# Designing a minibinder against a ChsH2 zinc ribbon protein

The target is a ChsH2 rubredoxin-like zinc ribbon domain-containing protein from Nitrososphaerota, possibly just one domain of it. Its binding site spans an exposed strand edge, a neighbouring hydrophobic surface and nearby charged residues.

Target sequence: MSFESELKKGRFAVGQCTKCNRVSWPPSESCNNCFGEMVQRPVKEPGTIIECSAIDGKAFAMAEFEGVIRILGSIPEKNLEPGHKVKITRCGFDQTPKFTFALI

Starting binder, 75 residues: DNEEERFERIKRRAKRLLEMQLSQQYGAEVRVKKFTLEYLDKKKKRYKANAEVELRDKNGKLRREKKEILFFSAN

Predicted starting complex, target first:
Amino acid sequence: MSFESELKKGRFAVGQCTKCNRVSWPPSESCNNCFGEMVQRPVKEPGTIIECSAIDGKAFAMAEFEGVIRILGSIPEKNLEPGHKVKITRCGFDQTPKFTFALI
Amino acid sequence: DNEEERFERIKRRAKRLLEMQLSQQYGAEVRVKKFTLEYLDKKKKRYKANAEVELRDKNGKLRREKKEILFFSAN
């Protein structure tokens, strides 16, 4: 199952090795660390904002999930600060991955 | 440790985030031509950036726009 097709369905799935438990995104067919079998599963939330920017009244945040997965998403809330916890409220794919976050 | 080097790393991260954000907003590749960064609040790691950006419009013509950015970083 491609990560693009999962995103188009509104699902954000990461890869996790069944042998060493390492998580990666985009998912691979085999683990790059131990060559173990990879499975796909929903990302574990929440994520943490590590950087954010606001331009023309629109805000984006780079959020880190599971300590290793960093993704960029739009965020409608104001007064963002790094360290805030977020959840993914929408994901998709249109030429590139698209994510929307909400503070929690 | 060198404060100038740390500031330049933050500036590079802010520029990259700007490029990524604008590329998503416009649905096209955006190039940052000029980029300056300054502290708004050093203790809270808040920054103001000014950029001149270049993008292609629907007719393929290059356009330049000026953007003001608020940037926040954990480190």

The binder's third strand pairs with the target's I50, C52 and A54 through backbone hydrogen bonds, while its first helix covers the target's I55, F60, M62 and L72. Binder R13 and K67 form salt bridges with target E51 and D56, respectively.

All structures and binding effects here are computed rather than measured, and may be mistaken. Every change is made in the binder, and each mutant is compared with the reference, the best design up to that point.

## 1. R64K + K67E

This mutant underperforms the starting design in silico. Position 64 makes no lasting contact with either side chain. K67, on the third strand, lies against the target's I55 and pairs with its D56, whereas glutamate gives up both interactions and brings a negative charge near that aspartate. The charge reversal is the likelier cause, though it is not tested alone.

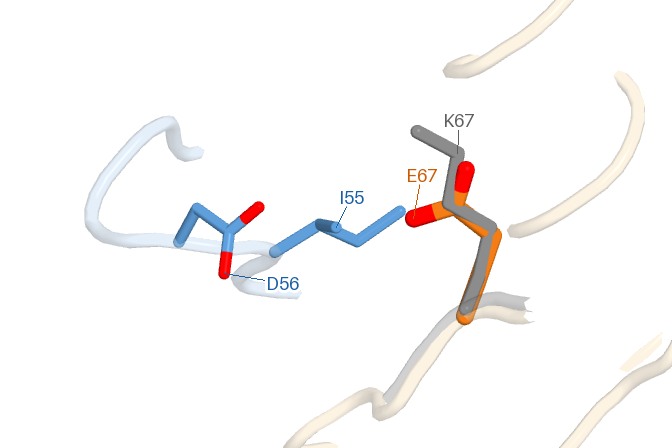
K67E beside target I55 and D56, with the old side chain gray, the new one orange and target residues blue. Dashes in these pictures mark polar contacts in a single prediction; the description keeps to bonds found in a majority of the models.

## 2. L17M + Q21H

These helix changes are predicted to strengthen binding, and the mutant becomes the reference. L17 touches the target's E51, C52 and S53; the longer, flexible methionine also reaches its F60, A61, M62 and L72. H21 rests against target F60 but loses glutamine's hydrogen bonds to target S53 and the K58 backbone. Wider hydrophobic coverage plausibly helps, but neither change can be credited separately.

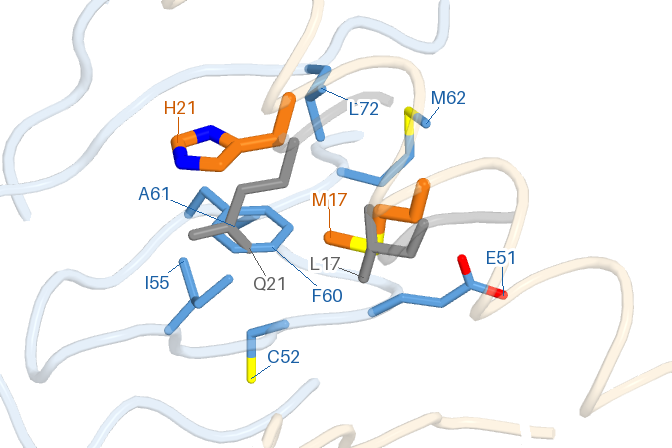
L17M + Q21H with target E51, C52, I55, F60, A61, M62 and L72.

## 3. F71Y

F71Y outperforms the reference in silico and is carried forward. F71 lies against the target's E51, whereas Y71 makes a backbone hydrogen bond with the target's A54. The strand pairing has shifted by a residue: binder S73 now faces target C52, and binder F72 meets target E51. Binder K67 loses its salt bridge, and binder E68 approaches target D56. With so much rearranged, the gain cannot be traced to a particular contact.

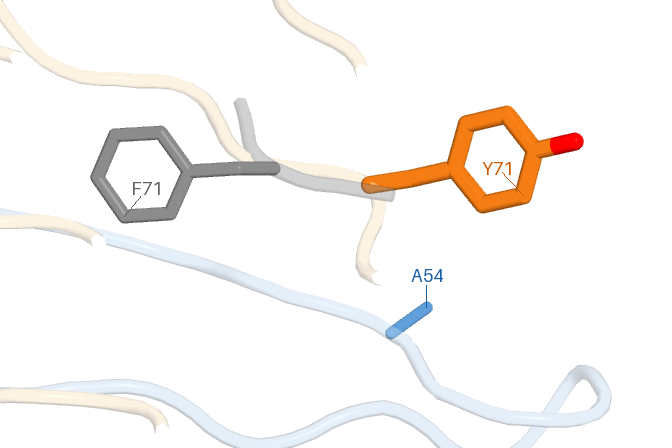
F71Y near target A54, with the old binder laid onto the new pose.

## 4. Q24M

Predicted binding is essentially unchanged by Q24M, so the reference stays. In the helix, Q24 has a hydrogen bond involving backbone with the target's K98; methionine instead lies against target F60 and K98. Binder H21 gains contacts, while binder M17 and M20 lose some, so the exchanges may cancel.

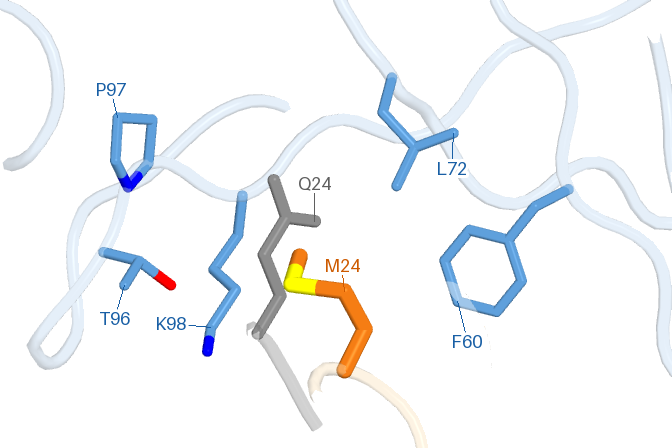
Q24M with target F60, L72, T96, P97 and K98.

## 5. M17R + M20N + S73I

This combination is predicted to weaken binding greatly. R17 forms a salt bridge with the target's E51 but abandons the hydrophobic surface that methionine covers. N20 only grazes target L72, where M20 touches both it and target M62. On the strand, I73 keeps the backbone bond to target C52. Putting polar groups in place of both methionines probably costs more than the salt bridge returns, although S73I may contribute.

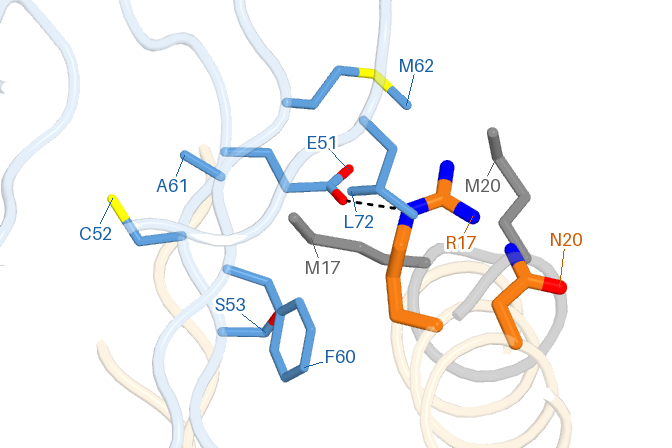
M17R + M20N with target E51, C52, S53, F60, A61, M62 and L72.

## 6. M20F + Q24I + F72Y

The mutant underperforms in silico by a wide margin. F20 keeps methionine's contact with target L72 but loses target M62, and I24 trades a hydrogen bond for packing against target F60 and K98. Residue 72 leaves target E51 to pair with target C52 and touch P82, as in the starting design. These contacts do not single out a cause.

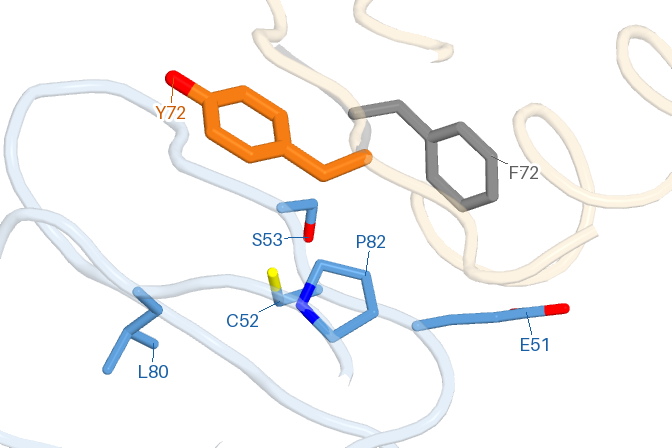
F72Y with target E51, C52, S53, L80 and P82.

## 7. E68Q

A large weakening of binding is predicted for E68Q. Glutamate on this strand sits close to the like-charged D56 of the target, while glutamine hydrogen-bonds to it and touches target I55. Binder L70 loses contact with target F60, but the local chemistry looks improved, and the contacts do not explain so large a drop.

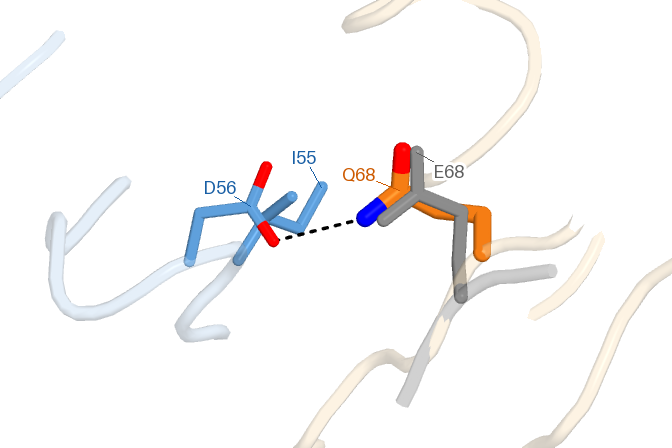
E68Q beside target I55 and D56.

## 8. H21Y

H21Y performs on a par with the reference in silico and is not kept. Tyrosine preserves histidine's contact with the target's F60 and extends to its I55. This helix position evidently has room for a larger ring, with no apparent benefit.

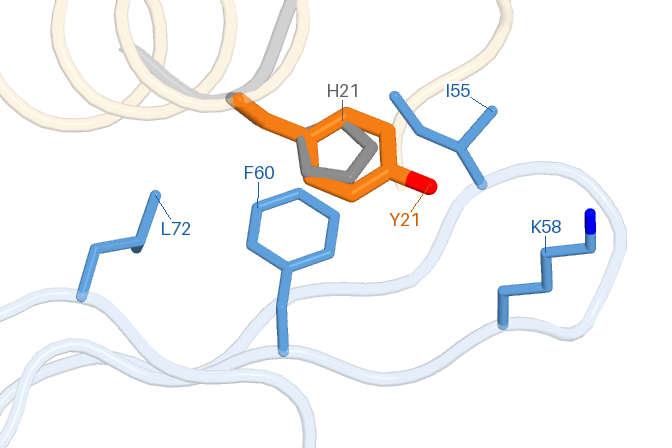
H21Y with target I55, K58, F60 and L72.

## 9. S73T

S73T is predicted to weaken binding. Both side chains touch the target's P82, and the backbone bond to target C52 persists. Threonine adds packing against that cysteine. Its branched shape might fit poorly here, as might isoleucine's in mutant 5, but no lost contact accounts for the result.

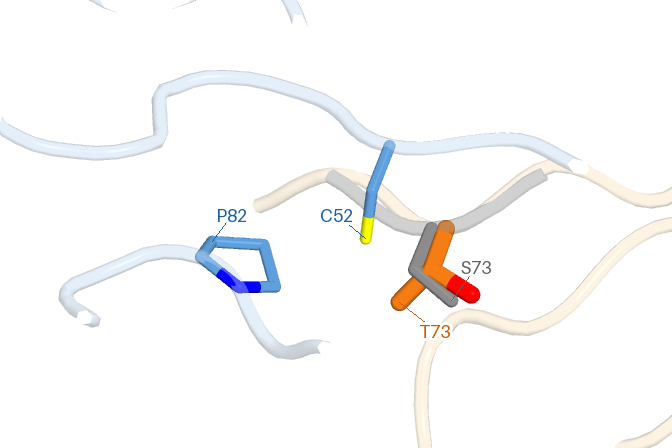
S73T beside target C52 and P82.

## 10. Q24M + K48R

The pair ties with the reference in silico, and neither change is retained. M24 again exchanges glutamine's hydrogen bond for contact with target F60 and K98. Position 48, on the second strand, stays clear of the target as lysine or arginine, consistent with an outcome matching Q24M alone.

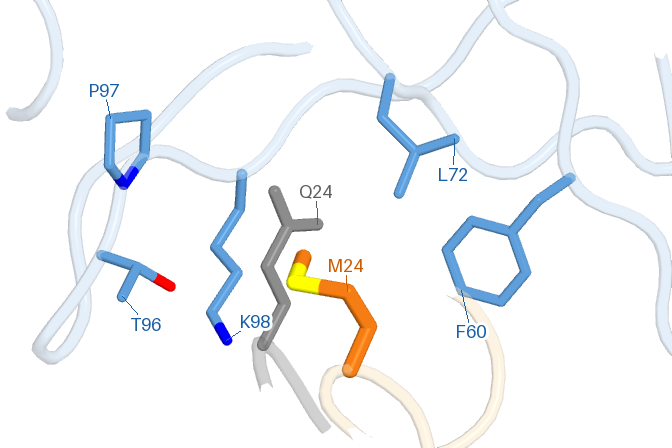
Q24M among target F60, L72, T96, P97 and K98.

## 11. M17E

M17E is predicted to weaken binding severely. The mutant has no reliable modelled pose, so its contacts cannot be read. Methionine fills the space between the target's edge strand and its F60, A61, M62 and L72. Glutamate there would presumably bury a charge while also repelling target E51.

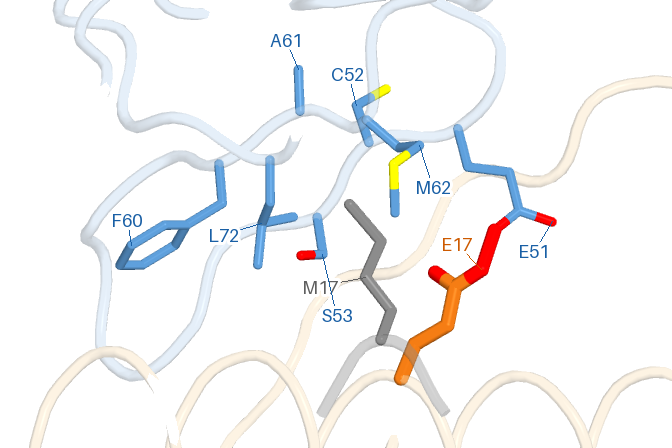
M17E with target E51, C52, S53, F60, A61, M62 and L72.

## 12. Q24M + F72Y

In silico, this mutant substantially underperforms the reference. M24 retains the backbone hydrogen bond with target K98 and touches target L72. Y72 moves from target E51 to C52 and P82, and binder L70 again pairs with target A54. Since Q24M alone is neutral, suspicion falls on F72Y, which mutant 6 shares, though the contacts do not show why it would hurt.

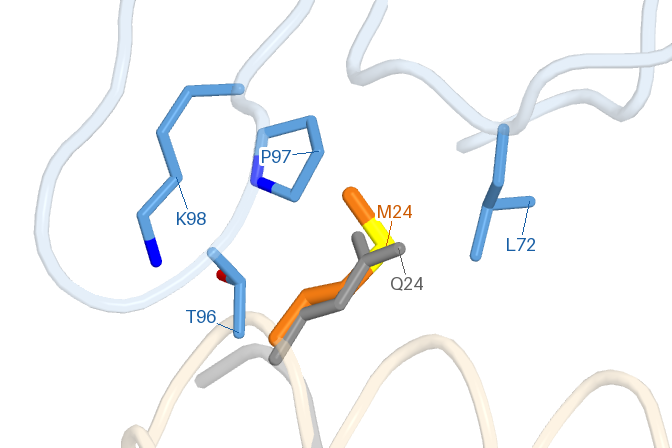
Q24M with target L72, T96, P97 and K98.

## 13. H21F

H21F underperforms in silico. Phenylalanine adds target I55 to histidine's contact with target F60, just as tyrosine does without penalty. Histidine and tyrosine both carry a polar group, so this position may disfavor a wholly nonpolar ring.

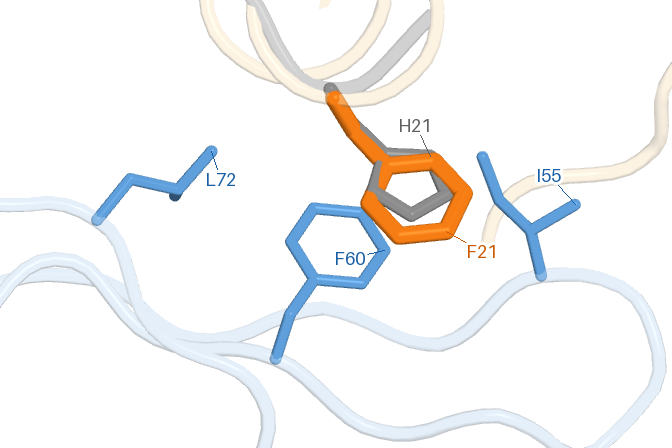
H21F with target I55, F60 and L72.

## 14. M17L + M20A + H21Q

Together these changes leave predicted binding about level, and the reference stands. L17 gives up target A61, M62 and L72, and A20 only brushes target F60 and L72. Q21, however, recovers hydrogen bonds to target S53 and the K58 backbone, while binder L18 and L22 regain target I55. Those gains may offset the reduced packing, and they suggest that neither methionine is indispensable.

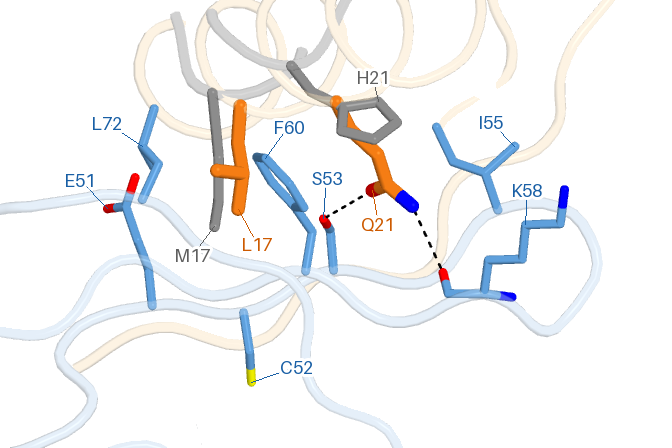
M17L + H21Q with target E51, C52, S53, I55, K58, F60 and L72.

## 15. L18A + Q24M + F72Q

This mutant outperforms the reference in silico and replaces it. In the helix, L18 only skims target I55, alanine makes no steady contact, and M24 swaps a hydrogen bond for packing against target F60 and K98. Q72 leaves target E51, pairs with the target's C52 backbone and touches its P82. Binder H21 now hydrogen-bonds to target S53 and nestles against A54.

Q24M alone produces similar H21 contacts without a gain, and Y72 adopts the same strand pairing in mutants that fare badly. Neither feature seems sufficient, and the credit cannot be divided among these changes.

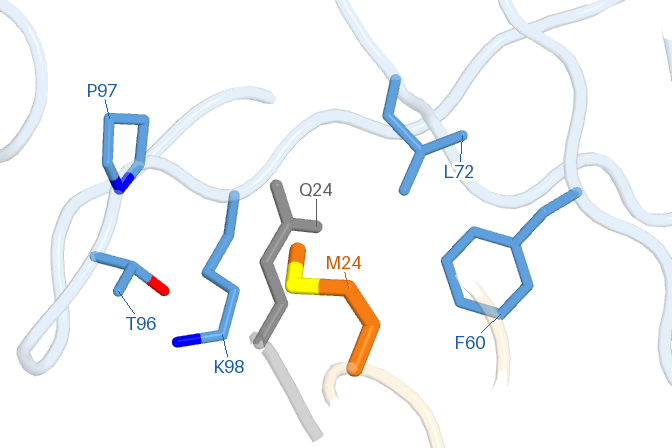
Q24M surrounded by target F60, L72, T96, P97 and K98.

## 16. M17L + H21Q + Q72F

Restoring these starting residues is predicted to weaken binding. L17 loses methionine's reach to target F60 and A61. Q21 keeps histidine's hydrogen bonds but covers less surface. F72 returns to target E51, giving up the backbone bond to target C52, and binder K67 and Q25 both release target D56. Reduced helix packing and altered strand pairing could each contribute.

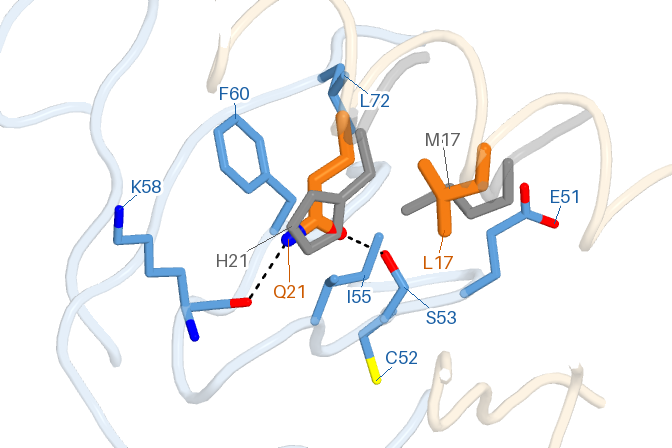
H21Q + M17L with target E51, C52, S53, I55, K58, F60 and L72.

## 17. H21Q

H21Q makes no appreciable difference in silico and is not adopted. Like histidine, glutamine hydrogen-bonds to the target's S53 and K58 backbone and touches its I55 and F60, although it loses target A54 and A59. The drop in mutant 16 therefore more likely involves M17L, Q72F or the combination.

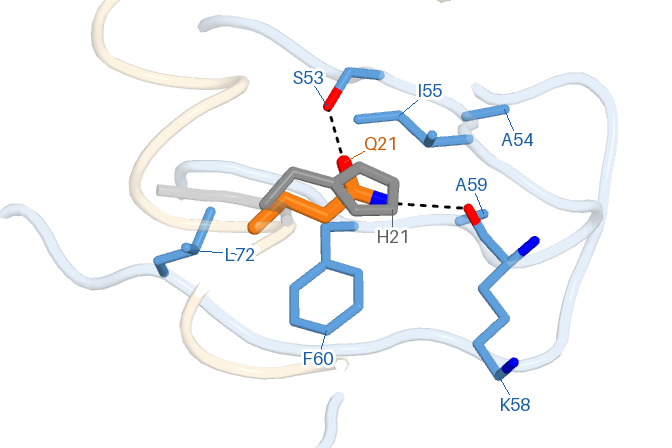
H21Q with target S53, A54, I55, K58, A59, F60 and L72.

## The final design and what the target wants

The best design is mutant 15, which carries L17M + L18A + Q21H + Q24M + F71Y + F72Q relative to the start. It far outperforms the starting design in silico, with a confidently predicted interface.

Final sequence: DNEEERFERIKRRAKRMAEMHLSMQYGAEVRVKKFTLEYLDKKKKRYKANAEVELRDKNGKLRREKKEILYQSAN

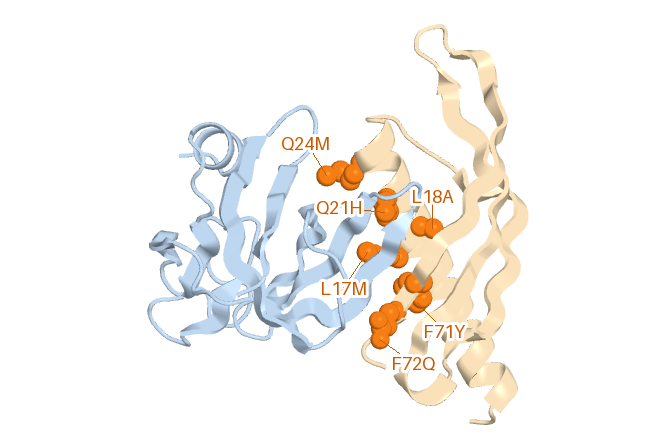
The final complex, with the target pale blue, the binder pale orange and side chains that differ from the start shown as orange spheres.

The predictions favor a binder that pairs with the target's strand edge and covers the adjoining hydrophobic surface with a helix. Binder L70, Q72 and A74 make backbone bonds to target A54, C52 and I50, respectively. Tyrosine is favored at binder position 71, where it finally hydrogen-bonds to target E51. Glutamine at 72 belongs to the best combination, and binder K67 complements target D56.

On the helix, the predictions favor an uncharged, hydrophobic residue at 17, with methionine reaching furthest across the target. Position 21 suits a side chain that combines packing with a polar group: histidine, glutamine or tyrosine. Methionines at 20 and 24 add coverage but appear replaceable.

The changes to avoid on predicted grounds are glutamate at 17, phenylalanine at 21 and, in the shifted strand pairing, E68Q and S73T. Arginine at 17, glutamate at 67 and tyrosine at 72 also look unfavorable, though each appears only alongside other changes.